Mutational analysis of a minibinder against a DUF1364 domain-containing protein

The target was a DUF1364 domain-containing protein, possibly a single domain of it. Its site comprised a mixed polar and nonpolar helical surface and adjoining loops.

Target sequence: MIKSVKIRESARNEACSLRVHPQCQDGETVVFCHLQSNYRGMGFKSPDLFGVYGCNWCHSWLDSGKVDMHDQMRALQETQMKLYEKELIQVK

Starting 93-residue minibinder: MSEEFLREMRERAKRQMPIVKKKIKEELGEEVEDLTDEELEEIGMLVYTVYYIIYYVVEGFSDDEVDKSGREKFRPFIRQMIKEVKEKKKKES

Three binder helices met the target, mainly at its Met42–Lys45 loop, its Met69–Glu85 helix and its C-terminal tail. All structures and effects described here came from a model's assessment of the predicted interface, not from measurement. Each binder mutant was made from, and compared with, the baseline, the best design up to that point.

(1) E59F replaced a glutamate that lay against target Lys45 and hydrogen-bonded to its backbone. Predicted affinity decreased, and the mutation was dropped. The model could not place the binder reliably, perhaps because phenylalanine's side chain cannot form that bond.

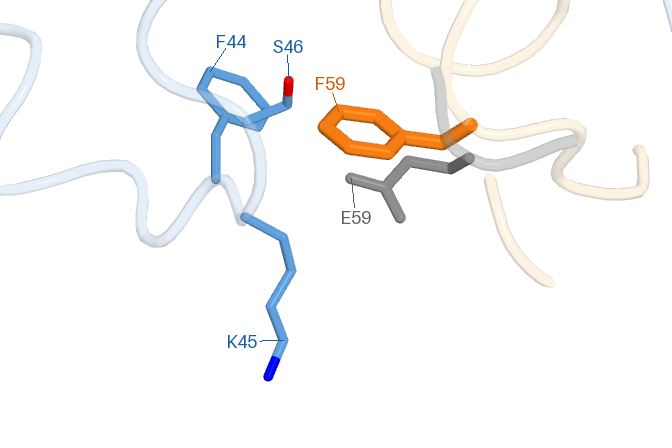
E59F near target Phe44, Lys45 and Ser46, with the old side chain gray, the new one orange and target residues blue. Each close-up shows one of several predicted models, with close polar atoms joined by dashes; the description keeps to bonds found in a majority of the models.

(2) M1S, I53V and K73L changed residues that, respectively, grazed target Tyr84, touched Gln80, and lay on Met42 and Phe44 while hydrogen-bonding to the Met42 backbone. Computed binding was essentially unchanged, and the baseline stayed. Leu73 kept only the Met42 packing, Val53 still met target Gln80, and Ser1 gained a backbone hydrogen bond to Tyr84, possibly offsetting the losses.

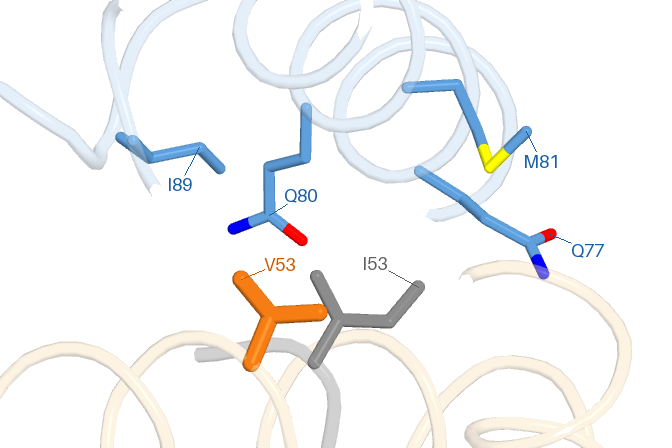
I53V near target Gln77, Gln80, Met81 and Ile89.

(3) M1W, V57Q and F74Y altered a glancing contact with target Tyr84 and packing against Gln90 and Phe44, respectively. The mutant was predicted to bind worse and was discarded. No dependable complex emerged; added polarity at two nonpolar positions may have contributed.

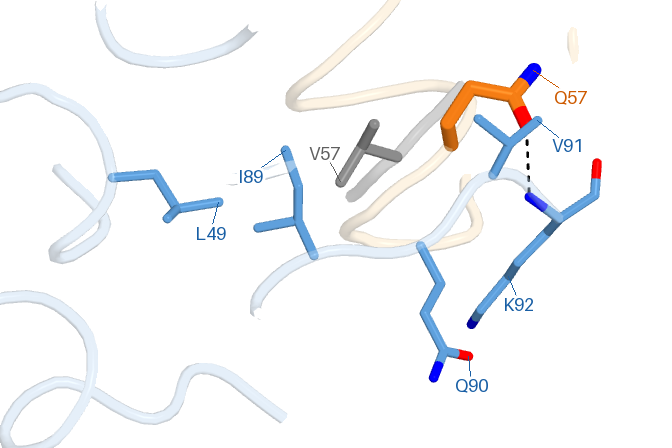
V57Q near target Leu49, Ile89 and Gln90.

(4) R10Y, L46S and I53Q replaced residues that brushed target Gln77 and rested on Met73 and Gln80, respectively. Computed binding went down, leaving the baseline in place. The binder's position was uncertain, plausibly because its second helix had lost two hydrophobic side chains.

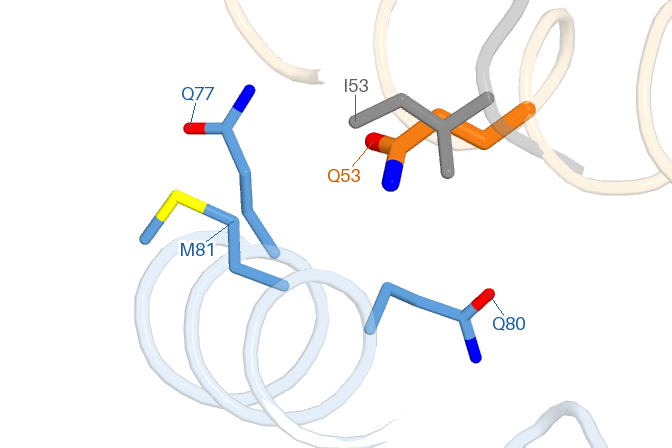
I53Q near target Gln77, Gln80 and Met81.

(5) F5W, V58S and E84Y came together. Phe5 had touched target Met81, Tyr84 and Val91; Val58 had met target Leu49, with a backbone hydrogen bond to Lys92; Glu84, beside target Asp68, had hydrogen-bonded to the Met69 and His70 backbone. Predicted binding was weaker, and none was kept. The geometry was unresolved, but any relief of repulsion from Asp68 was apparently outweighed.

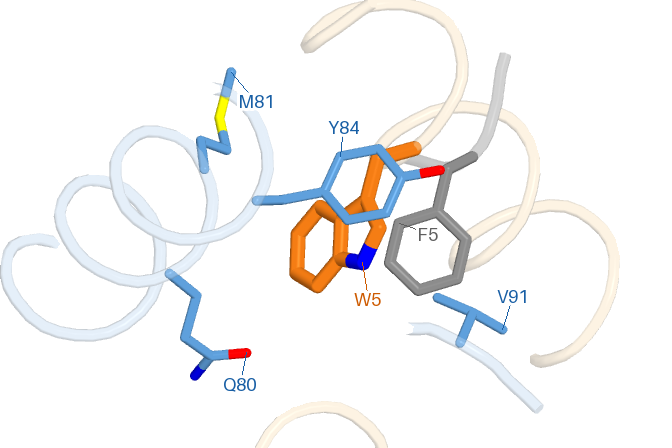
F5W near target Met81, Tyr84 and Val91.

(6) I53V alone shortened the side chain resting on target Gln80. The model found this mutant less likely to bind, and it was set aside. It yielded no reliable arrangement. Because mutant 2 had tolerated valine here, its effect probably depended on the accompanying residues.

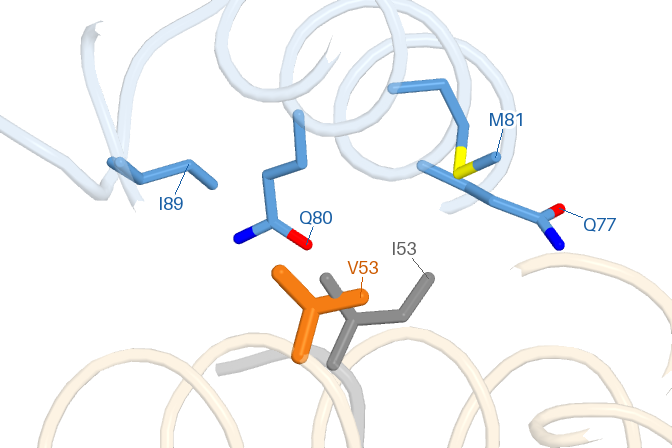
I53V beside target Gln77, Gln80, Met81 and Ile89.

(7) F5L, V58E and Q80R altered the contacts of position 5 with target Met81, Tyr84 and Val91, position 58 with Leu49 and Lys92, and position 80 with Met69. Predicted affinity decreased, and the baseline stood. Placement was unreliable; a charge beside nonpolar target Leu49 was one possible cause.

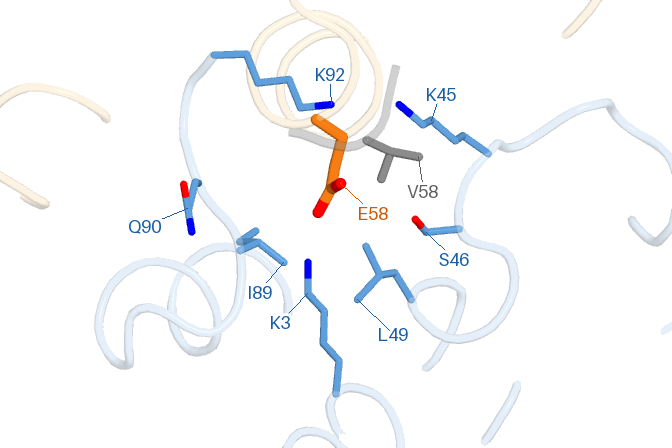
V58E near target Lys45, Leu49 and Lys92.

(8) S2K, F77M and E84Y were combined. Ser2 had touched target Tyr84 and hydrogen-bonded to Glu85; Phe77 had contacted target Tyr39, Met42, Met69 and Met73; Glu84 had bonded to the target backbone at Met69 and His70. Computed binding went down, and the mutant was dropped. Its contacts could not be assigned, but like mutant 5 it lacked the carboxylate that probably capped the target helix.

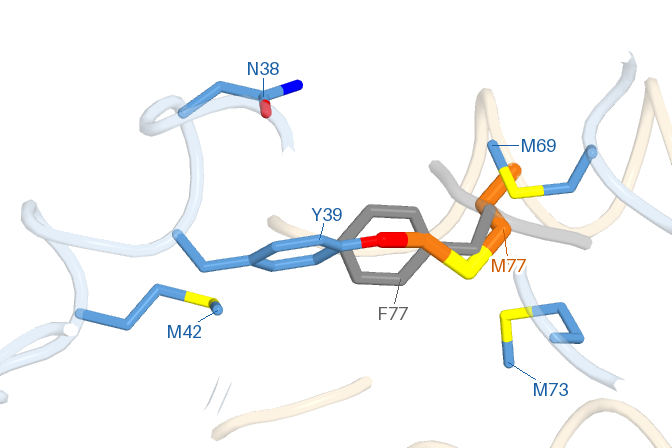
F77M near target Tyr39, Met42, Met69 and Met73.

(9) F5L, Y56K and F77Q removed three aromatic rings. Phe5 had lain on target Met81, Tyr84 and Val91, and Phe77 on target Tyr39, Met42, Met69 and Met73; Tyr56 had no consistent partner. Predicted affinity increased, and all three mutations entered the baseline. Leu5 retained target Met81 and Tyr84, binder Gln77 retained Met69, and Lys56 remained unengaged. Binder Val50 and Phe74 newly reached target Met73, suggesting that the helices settled differently, though no single mutation could be credited.

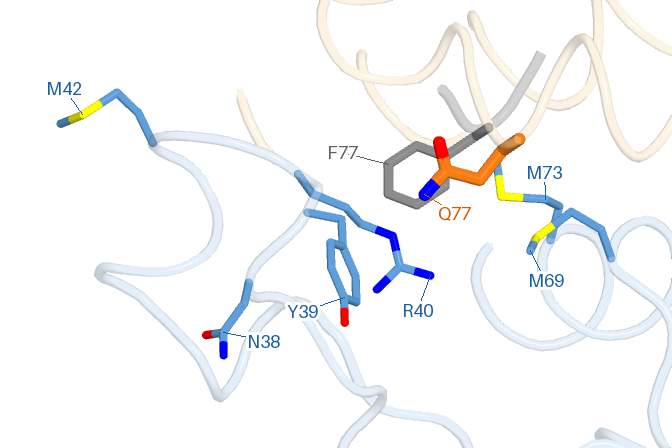
F77Q near target Tyr39, Met42, Met69 and Met73.

(10) L5Y, Y55P and E84L changed residues that, respectively, contacted target Met81 and Tyr84, skimmed Met42 and Phe44, and hydrogen-bonded to the Met69 and His70 backbone. Predicted binding was far weaker, and the baseline was retained. No credible complex formed in the model. Proline may have distorted the second helix, while leucine could not replace the glutamate's hydrogen bonds.

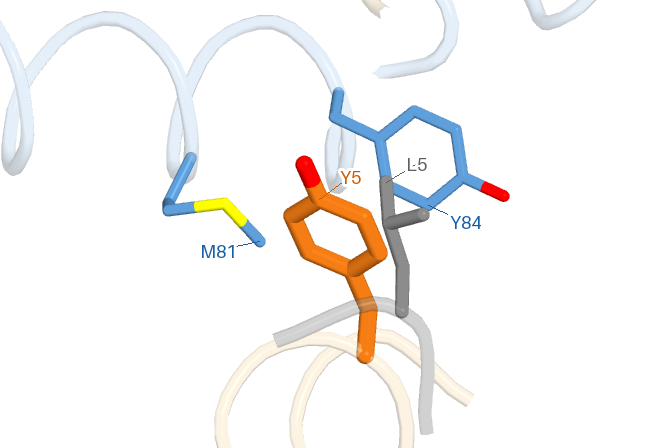
L5Y overlaid on the earlier design's pose, near target Met81 and Tyr84.

(11) L46W enlarged a residue lying against target His70 and Met73. Computed binding went down sharply, so leucine stayed. The binder had no well-defined position, probably because the indole was too bulky to fit against the target helix.

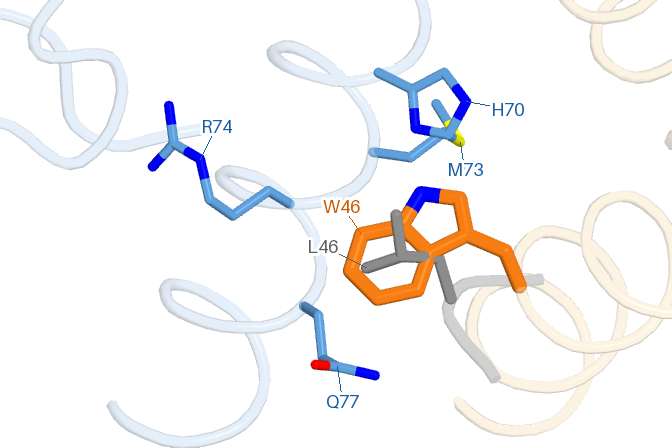
L46W near target His70, Met73, Arg74 and Gln77.

(12) R75Y changed a third-helix residue without lasting target contact. The mutant was predicted to bind better and became the baseline. Tyr75 likewise had no regular partner. Binder Val58 gained target Ser46 but lost its hydrogen bond to Lys92, and binder Gln77 gained target Met73; Ile53 and Ile54 lost target Met81 and Gln80, respectively. These shifts did not clearly explain the gain.

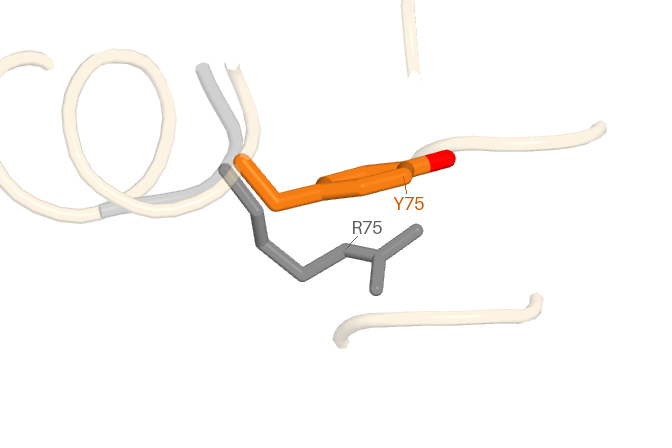
R75Y, with no target residue close enough to be drawn.

(13) I53V, K73L and S93A were combined. Ile53 had touched target Gln80, Lys73 had lain on target Met42 and Phe44 and bonded to the Met42 backbone, and Ser93 was unengaged. Predicted affinity decreased greatly, and none was retained. Val53 kept its contact and Ala93 made none, but Leu73 only grazed Phe44. Binder Tyr51 gained target Phe50, while Glu59 and Phe74 lost packing on the Met42–Lys45 loop, suggesting a loosened hold there.

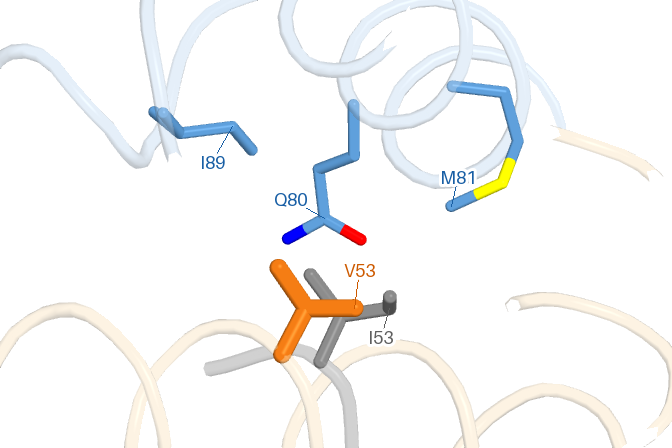
I53V near target Gln80, Met81 and Ile89.

(14) L6A, I54A and M81G truncated a residue in each helix. Leu6 had met target Met81, Ile54 target Phe44 and Phe50, and binder Met81 target Met69, His70 and Met73. By the model, the mutant was far less likely to bind, and it was discarded. Its placement was uncertain, presumably reflecting lost hydrophobic packing and glycine's low helix propensity.

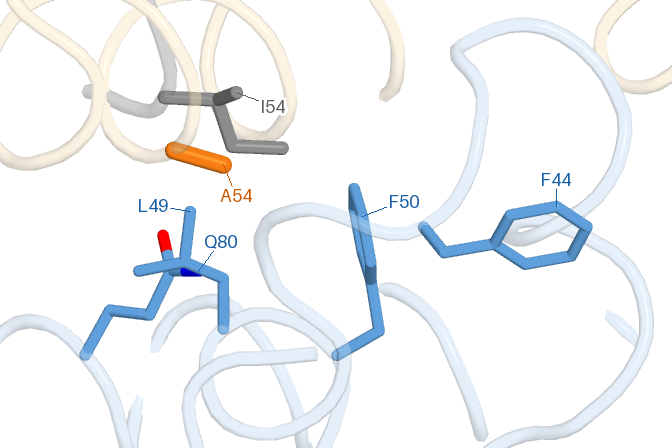
I54A near target Phe44, Leu49 and Phe50.

(15) L5F, I53V and E59P were tested together. Leu5 had touched target Met81, Tyr84 and Val91, Ile53 target Gln80, and Glu59 target Phe44 and Lys45, including the backbone hydrogen bond. The mutant was predicted to bind much worse and was dropped. Val53 held its contact, Phe5 lost target Met81, and Pro59 disengaged. Binder Val58 and Phe74 also lost loop contacts, possibly because proline disturbed the helix.

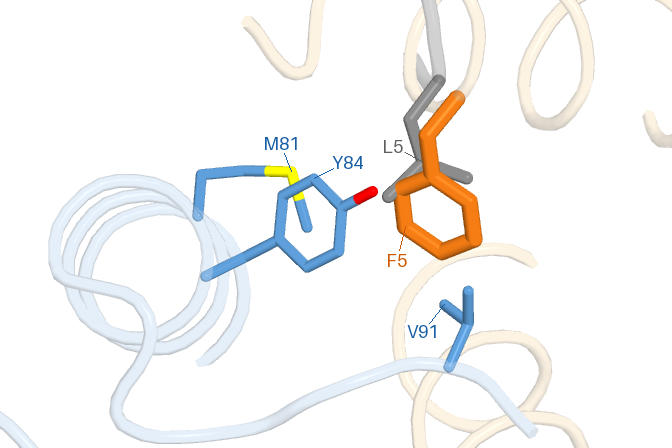
L5F near target Met81, Tyr84 and Val91.

(16) M1F, L5F and E59H replaced the unengaged Met1, the leucine on target Met81, Tyr84 and Val91, and the glutamate on target Phe44 and Lys45. Computed binding went down steeply, and the baseline held. Phe1 reached target Tyr84, but Phe5 kept only Val91 and His59 only Phe44. Both poorer packing at position 5 and the missing Lys45 bond may have mattered.

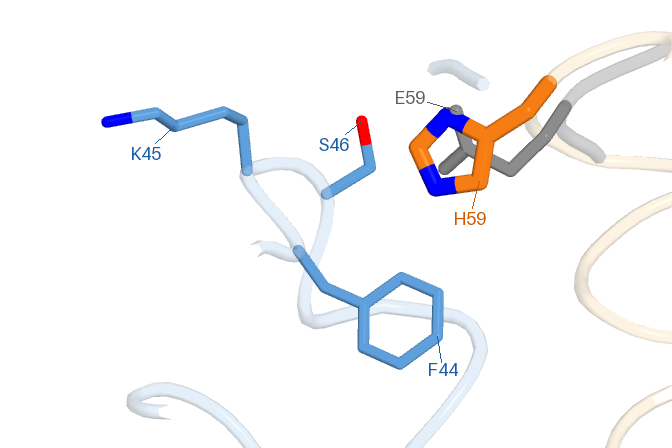
E59H near target Phe44, Lys45 and Ser46.

(17) L5V, K73L and Q77L came together. Leu5 had contacted target Met81, Tyr84 and Val91, Lys73 target Met42 and Phe44, and binder Gln77 target Tyr39, Met69 and Met73. Predicted binding was much weaker, and the mutant was set aside. No trustworthy contacts emerged, though loss of the lysine's bond to the Met42 backbone was a plausible contributor.

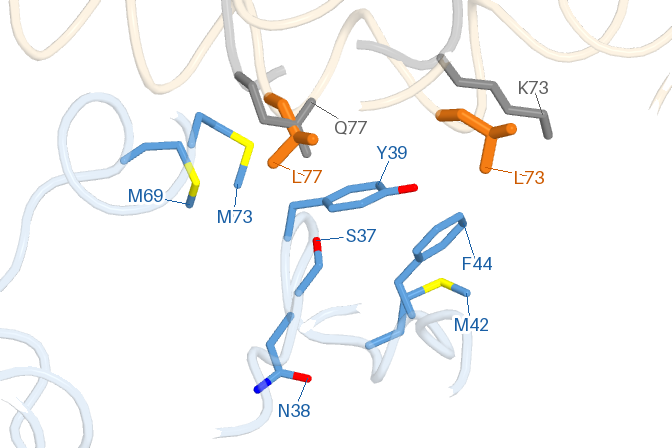
Q77L and K73L near target Tyr39, Met42, Phe44 and Met69.

(18) S2A, I53V and Y55F each trimmed a side chain. Ser2 had touched target Tyr84 and hydrogen-bonded to Glu85, Ile53 had met target Gln80, and Tyr55 target Phe44. Computed binding went up, and all three joined the baseline. Ala2 shifted to target Met81, while Val53 and Phe55 kept their partners. Binder Leu46 exchanged target His70 for Gln77, and Phe74 lost Phe44. New hydrogen bonds linked Thr49 to target Gln77 and, through backbone, Val50 to target Gln80, suggesting better seating of the second helix.

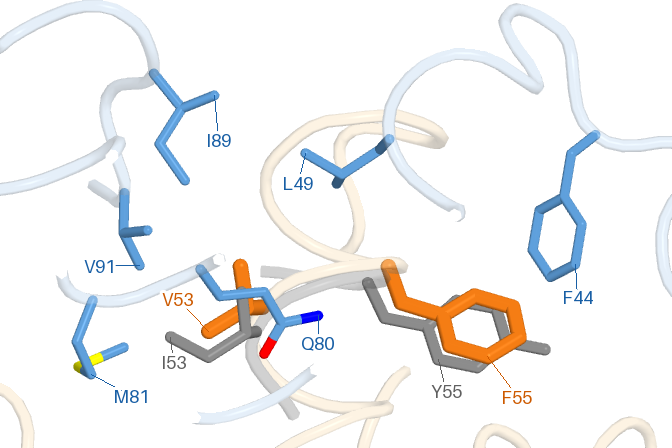
I53V and Y55F near target Phe44, Leu49, Gln80 and Met81.

(19) Y48F, F55Y and E59F changed the unengaged Tyr48 and two residues on target Phe44, of which Glu59 also bonded to the Lys45 backbone. Predicted affinity decreased sharply, and none was kept. Phe59 still touched Phe44, but Phe48 and Tyr55 had no stable partners. Although binder Val57 gained target Val91, the hydrogen bonds to Lys45 and Met42 disappeared, again pointing to a weakened hold on the loop.

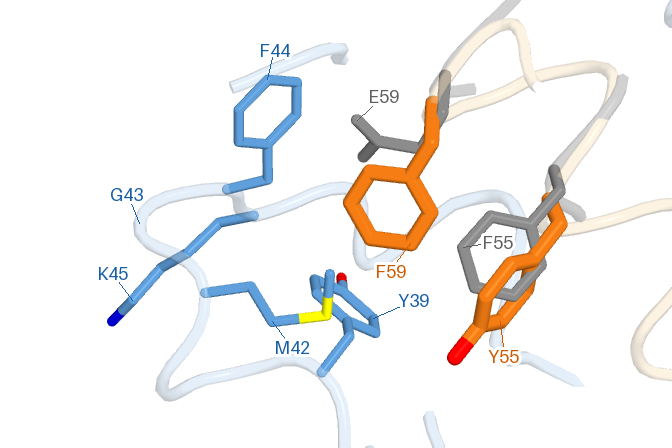
E59F and F55Y near target Met42, Phe44 and Lys45.

Mutant 18 was the best design, carrying S2A, F5L, I53V, Y55F, Y56K, R75Y and F77Q. It was predicted to bind far better than the starting design, with a confidently modelled interface.

Final sequence: MAEELLREMRERAKRQMPIVKKKIKEELGEEVEDLTDEELEEIGMLVYTVYYVIFKVVEGFSDDEVDKSGREKFYPQIRQMIKEVKEKKKKES

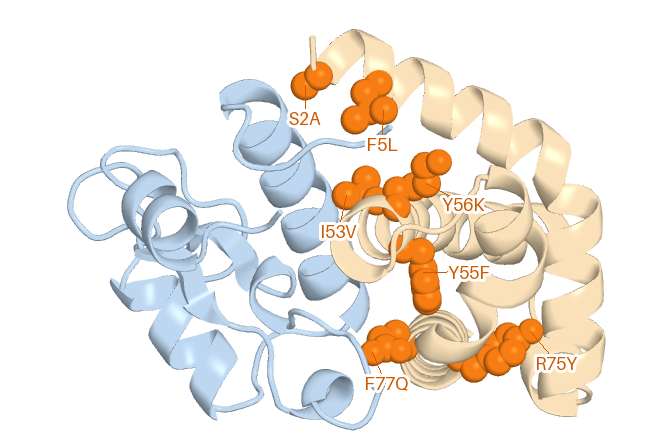
The final complex, with the target pale blue, the binder pale orange and side chains that differ from the start as orange spheres.

Overall, the predictions favored a hydrophobic binder face edged with hydrogen bonds. Aliphatic Leu46 and Val50, together with binder Met81, covered the target helix around Met73. Ile54, Phe55, Val57, Val58 and Phe74 covered the patch of target Met42, Phe44, Leu49 and Phe50, and Leu5 met target Met81, Tyr84 and Val91. Polar side chains were favored at Glu59, Lys73 and Glu84, which bonded to the target backbone at Lys45, Met42 and Met69–His70, respectively, while Thr49 bonded to target Gln77. Of these polar positions, only 59 was mutated alone.

Smaller binder residues at 2, 5, 53 and 77 were favored in particular combinations, and Val53 alone lowered predicted affinity. Tyr75 helped without steady target contact. The predictions argued against tryptophan at 46 and against replacing Glu59. On the weaker evidence of combined mutations, they also disfavored replacing Glu84, putting proline or glycine in the interface helices, and stripping or adding charge to the hydrophobic face.